Researcher: The target is a BON domain-containing protein from Planctomycetaceae: MSATLFVPGPEVLAEQIELAVQSKTGGRVRGLRVHVIDGCVIISGRTSTYYNKQLVTHAAMEAADDALVMNEVEVC

The starting nanobody, numbered sequentially, is: QVQLQESGGGLVQAGGSLRLSCAASGGVSGIYGVAWFRQAPGKAREFAAGINLYFGNTDYEDSVKGRFTISRDNAKNTMYLQMNSLKPEDTAVYYCAASTRRGSGARLEEEEYDYWGKGTQVTVSS

Backbone model:
């Protein structure tokens, strides 16, 4: 009898985004962290190409409708 | 088809605390936003506190910031308003409101909340 009327919260969303990013980038983002704070999705980590950094943004936007994405992944 | 029921109101002395509860029930899922509005005697109903459940952000009317805290318990389909350091001007009927609209805002226009409770009276005496 415990149907949940409230949508899952930001921790679940962060997990969903992390999985989407890992899948899209083939695991090429090291130290990946996703935080959902104040309506903003903040993503950090390290990767070797700007192409992989751009894939992070695409994956996050696909996983979280209408999110403001701050892609702080470093290319190094 | 969502029903909201407030509880926890009552009479309290200035400086005191109350916790309001808002239990949601019904057959419709997908509540993205919840808020508390209040209506003092002879005044329009005004926003007090809100939360976007999807992103977790909150918003508060300036006069209650630091004293009121909105929270939720998803397993119980219940929202809470913890009210501390109450003042006589906090005297009002408090209404729980819910929205199924997707978006990132924690404070919506009154018309954007689809479901409303019947209200619970909070009276703060000097």
């Amino acid at each position: 009898m415990s149907a949940t009327l409230f949508v899952p919260g930001p921790e679940v969303l962060a997990e969903q985004i992390e999985l989407a990013v890992q899948s899209k980038t083939g695991g090429r983002v090291r130290g990946l962290r996703v935080h959902v704070i104040d309506g903003c999705v903040i993503i950090s980590g390290r990767t070797s190409t700007y192409y992989n950094k751009q894939l992070v943004t695409h994956a996050a936007m696909e996983a979280a409708d209408d999110a403001l994405v701050m892609n702080e992944v470093e290319v190094c | 088809q969502v029903q909201l029921q407030e509880s926890g109101g009552g009479l309290v002395q200035a400086g005191g605390s109350l916790r309001l509860s808002c239990a949601a029930s019904g057959g419709v899922s997908g509540i993205y936003g919840v808020a508390w509005f209040r209506q003092a005697p002879g005044k329009a109903r005004e926003f007090a506190a809100g939360i976007n459940l999807y992103f977790g952000n909150t918003d508060y009317e300036d006069s209650v910031k630091g004293r009121f805290t909105i929270s939720r318990d998803n397993a119980k389909n219940t929202m809470y308003l913890q009210m501390n350091s109450l003042k006589p001007e906090d005297t009002a009927v408090y209404y729980c409101a819910a929205s199924t609209r997707r978006g990132s805002g924690a404070r919506l226009e009154e018309e954007e909340y689809d479901y409303w409770g019947k209200g619970t009276q909070v009276t703060v005496s000097s």

Modeller: All structures and outcomes here come from computational prediction, not measurement.

Researcher: Binder Val28, in CDR1, only grazes target Leu5. Predict the consequence of V28T for target engagement.

Modeller: Probably no change in predicted engagement, so Val28 stays. The similarly sized threonine also grazes Leu5, and its hydroxyl finds no partner on the target.

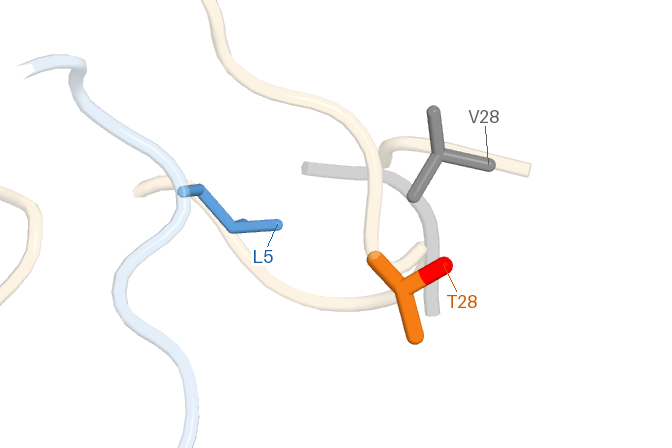
V28T beside target Leu5, with the old side chain gray, the new one orange and target residues blue. These views use one predicted model apiece and draw its polar contacts as dashes; some don't hold up in repeat predictions, and the text doesn't count them.

Researcher: Suppose someone swaps in V28Y at that same light contact. Is that an upgrade?

Modeller: No, the prediction is more of a wash, and valine remains. Tyrosine only brushes target Thr4 and Leu5, so its extra bulk apparently buys no real packing.

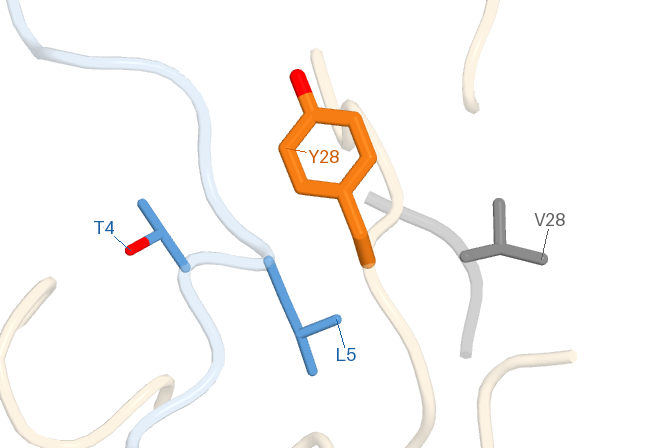
V28Y with target Thr4 and Leu5.

Researcher: Binder Tyr54, in CDR2, rests against target Val7 and Leu13. With Y54Q, would the binder hold on more firmly?

Modeller: Yes, more firmly in the model, making this the running best. Glutamine keeps Leu13 and gives up Val7, while binder Phe55 gains target Ala64. A flexible polar side chain may fit here better than a rigid ring, letting its neighbor settle.

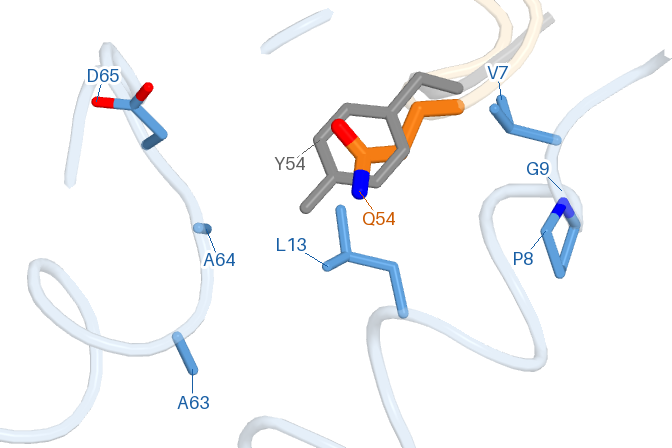
Y54Q with target Val7, Leu13 and Ala64.

Researcher: Binder Gly56, also in CDR2, skims target Pro10. What does G56L do to engagement?

Modeller: Predicted engagement is weaker, so glycine stays. Leucine does lie against Pro10, but binder Phe55 loses target Ala64. The loop may need glycine's small size or backbone freedom to seat Phe55.

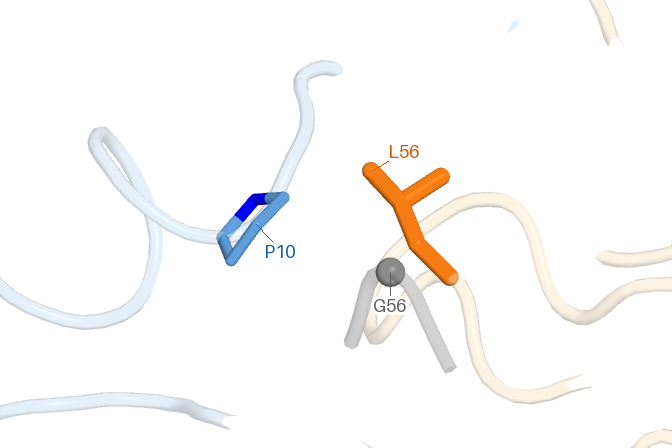
G56L with target Pro10.

Researcher: In CDR3, binder Gly103 lightly touches target Asp66. Would G103L be an upgrade?

Modeller: No, a predicted downgrade, and it is dropped. Leucine makes no lasting target contact. A greasy side chain offers an aspartate little, and may restrict the loop's shape.

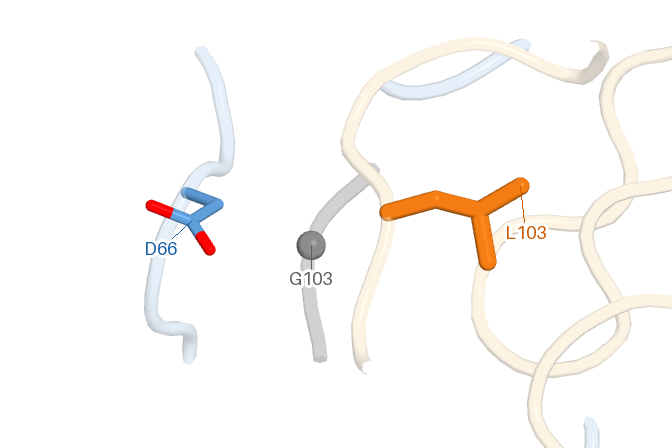
G103L with target Asp66.

Researcher: Binder Gln54 sits against target Leu13. Would Q54R give a firmer hold?

Modeller: Yes, the modelled hold is firmer, and this becomes the running best. Arginine keeps Leu13, hydrogen-bonds to target Gln16 and the Ala63 backbone, and forms a salt bridge with Asp65. Binder Asn77 also gains target Thr4. Arginine's long stem and charged tip seem suited to a spot where hydrophobic and acidic surfaces meet.

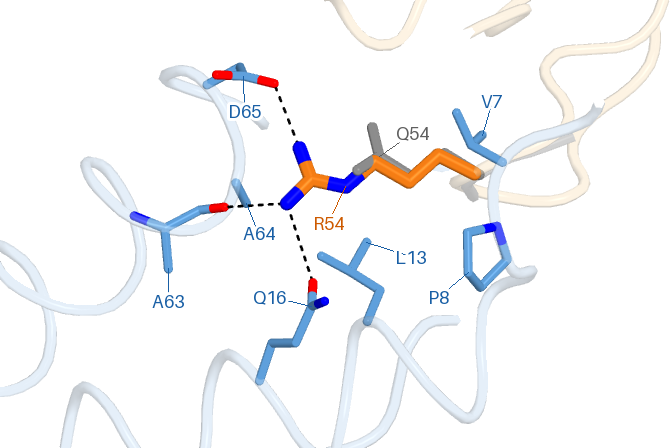
Q54R with target Leu13, Gln16, Ala63 and Asp65.

Researcher: Binder Phe55 nestles among target Leu13, Gly39, Ala64 and Ala67, while binder Gly56 skims target Pro10. Predict the consequence of F55R with G56F.

Modeller: Far weaker predicted engagement, so neither is kept. The model cannot place the binder reliably, which leaves the new contacts unknown. Putting charge into a hydrophobic patch or crowding the loop could each be responsible.

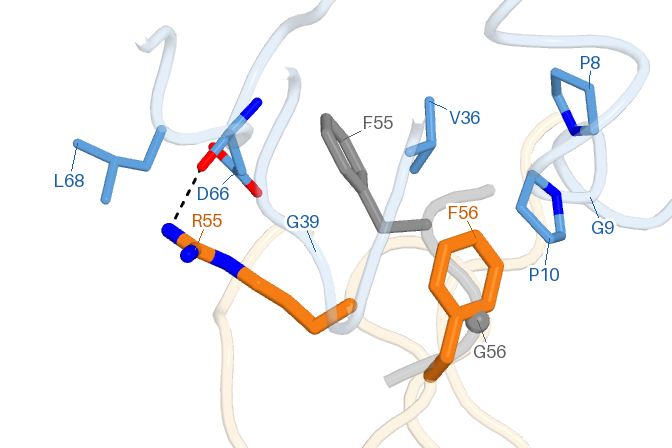
F55R and G56F with target Pro10, Val36 and Gly39.

Researcher: Binder Gly30, in CDR1, makes a backbone-to-backbone hydrogen bond with target Leu5, and Gly105, in CDR3, has no regular target contact. Suppose someone swaps in G30S and G105R. An upgrade?

Modeller: Yes, a predicted upgrade, and both join the running best. Ser30 loses that bond and only brushes target Leu5 and Val7, while Arg105 makes no lasting contact. The binder's framework contacts shift: Arg72 and Asn77 bond to the backbone of target Val7 and Phe6 respectively, and Met79 meets Phe6. Meanwhile, binder Asn74 releases target Phe6 and Val7, and Asn77 releases Ala3. The contacts give no clear explanation, and neither mutation can be credited alone.

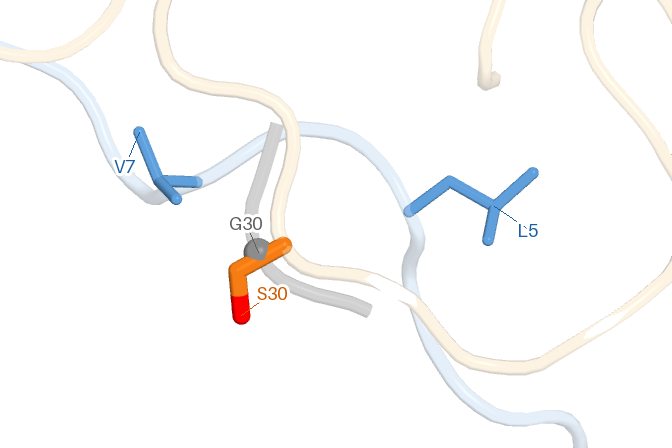
G30S with target Leu5 and Val7.

Researcher: Binder Val34, in CDR1, presses against target Phe6. With V34L, would the binder hold more firmly?

Modeller: Yes, more firmly by prediction, so Leu34 enters the running best. It still meets Phe6, and its longer reach may fit the ring more snugly. CDR1 also rearranges: binder Val28 now lies against target Thr4, Leu5 and Phe6, while binder Ile31 loses its Phe6 packing and its backbone bonds to Leu5 and Val7.

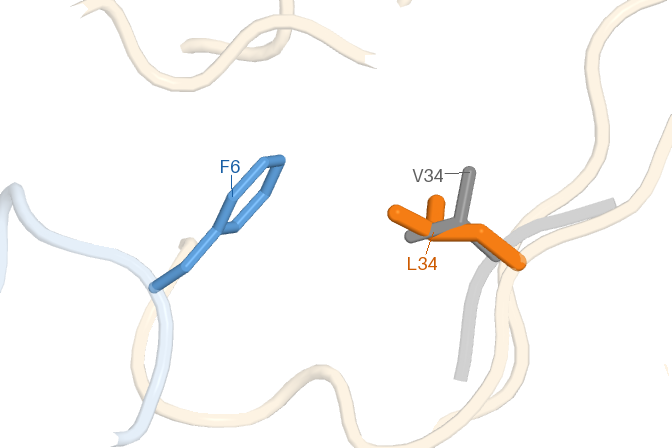
V34L with target Phe6.

Researcher: Binder Gly27, in CDR1, has no persistent target contact. What does G27L do to engagement?

Modeller: Probably nothing, according to the model, so glycine stays. Leucine only grazes target Thr4, presumably too peripheral a contact to matter.

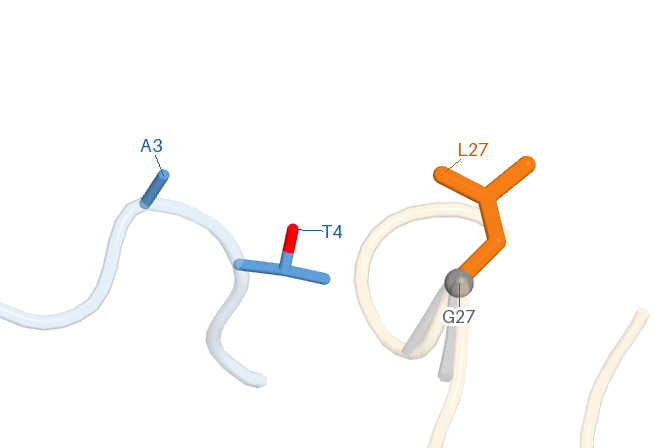
G27L with target Ala3 and Thr4.

Researcher: Binder Arg102, in CDR3, lies against target Asp65 and forms a salt bridge with it. Would R102D be an upgrade?

Modeller: No, a large predicted downgrade, so arginine stays. Asp102 makes no stable target contact, and binder Arg54 loses its own bridge to Asp65. Binder Ser104 trades its hydrogen bonds with target Asp66 for one to that residue's backbone. A negative charge facing these aspartates probably unsettles the whole polar network.

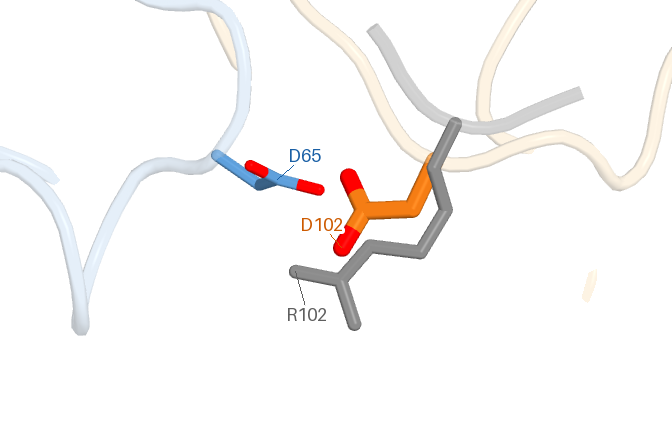
R102D with target Asp65.

Researcher: Binder Ile31 now only brushes target Phe6 and Val7. Would I31L give a firmer hold?

Modeller: No, the expected hold is about as firm as before, and isoleucine remains. Leucine brushes the same residues, though binder Leu53 loses target Val7. Such a light contact seems indifferent to which isomer makes it.

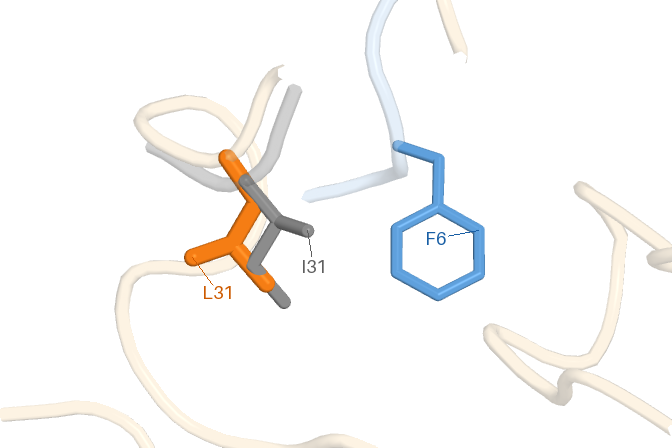
I31L with target Phe6.

Researcher: Predict the consequence of G27Q, where the binder's glycine makes no regular target contact.

Modeller: Probably no change in computed engagement, so it is not kept. Like leucine, glutamine just skims target Thr4, suggesting that polarity matters little at this edge.

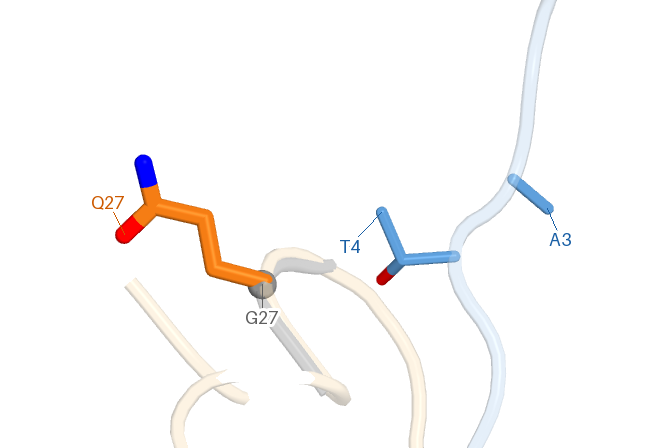
G27Q with target Ala3 and Thr4.

Researcher: Binder Ser29, in CDR1, grazes target Leu5 and Val7, and binder Phe55 sits among target Leu13, Val36, Gly39, Ala64 and Ala67. Suppose someone swaps in S29M and F55H. An upgrade?

Modeller: No, a predicted downgrade, and both are dropped. Met29 only grazes Leu5. His55 keeps Leu13 and Ala64 and hydrogen-bonds to target Asp65, but loses the rest of the patch. Binder Val28 also releases target Thr4, Leu5 and Phe6, as binder Ile31 returns to Leu5 and Phe6. The hydrogen bond may not repay the lost packing, though either mutation could contribute.

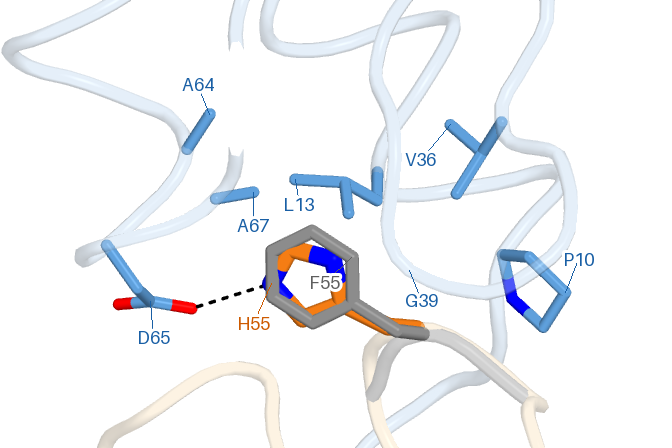
F55H with target Leu13, Val36, Ala64 and Asp65.

Researcher: Binder Leu53, in CDR2, rests on target Phe6 and Val7. With L53Y, would the binder hold more firmly?

Modeller: No, far less firmly in the model, so leucine stays. Tyrosine keeps Phe6 but loses Val7, and binder Ile31 again displaces Val28 as the contact for this target segment. The ring is probably too bulky for the space beside Phe6.

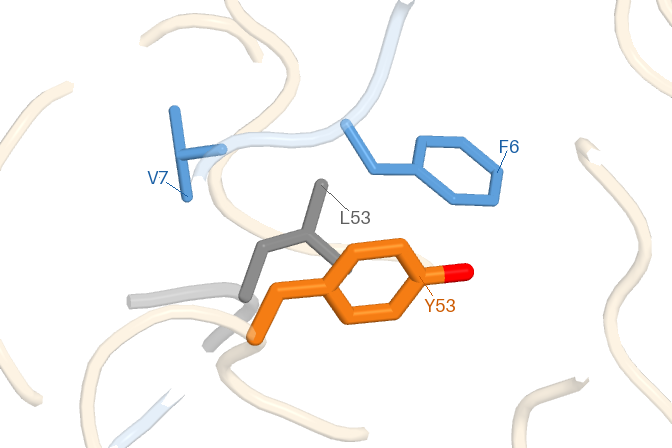
L53Y with target Phe6 and Val7.

Researcher: With binder Leu53 on target Phe6 and Val7, and binder Phe55 in the patch around target Leu13, what do L53W and F55S together do to engagement?

Modeller: Predicted engagement is far weaker, and neither is kept. Trp53 touches only Phe6, and Ser55 exchanges all its packing for a backbone hydrogen bond with target Gly39. The same shift from binder Val28 to Ile31 appears. Crowding at 53 and an emptied patch at 55 are both plausible causes.

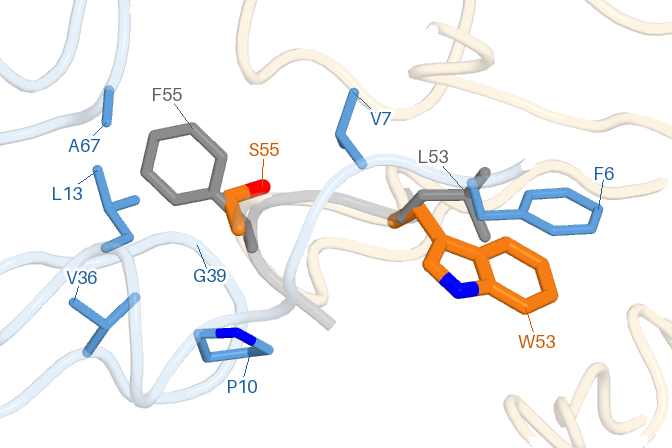
L53W and F55S with target Phe6, Val7, Leu13 and Gly39.

Researcher: Which design is best overall?

Modeller: The one carrying G30S, V34L, Y54R and G105R. It is predicted to bind far better than the start, with a confidently modelled interface: QVQLQESGGGLVQAGGSLRLSCAASGGVSSIYGLAWFRQAPGKAREFAAGINLRFGNTDYEDSVKGRFTISRDNAKNTMYLQMNSLKPEDTAVYYCAASTRRGSRARLEEEEYDYWGKGTQVTVSS

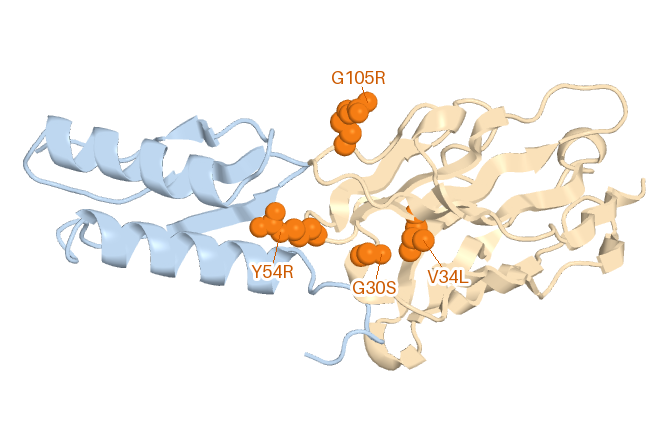
The whole final complex, with the target pale blue, the binder pale orange and side chains that differ from the start as orange spheres.

Researcher: What does this target want from a binder?

Modeller: The predictions favor a close aliphatic fit around target Phe6, from binder Ala24, Val28, Leu34 and Leu53. Binder Tyr32 covers target Val7, and framework Asn74 and Asn77 hydrogen-bond to that segment's backbone. They also favor phenylalanine at binder position 55, for the hydrophobic patch of target Leu13, Val36, Ala64 and Ala67. The acidic loop suits positive charge and hydrogen bonding: binder Arg54 and Arg102 pair with target Asp65, and binder Ser104 bonds to target Asp66.

In the binder, they argue against large rings at 53, negative charge at 102 and bulky replacements for Gly56 or Gly103. Polar residues at 55 also look unfavorable, though they appear only alongside other mutations. The substitutions tried at 27, 28 and 31 make little predicted difference.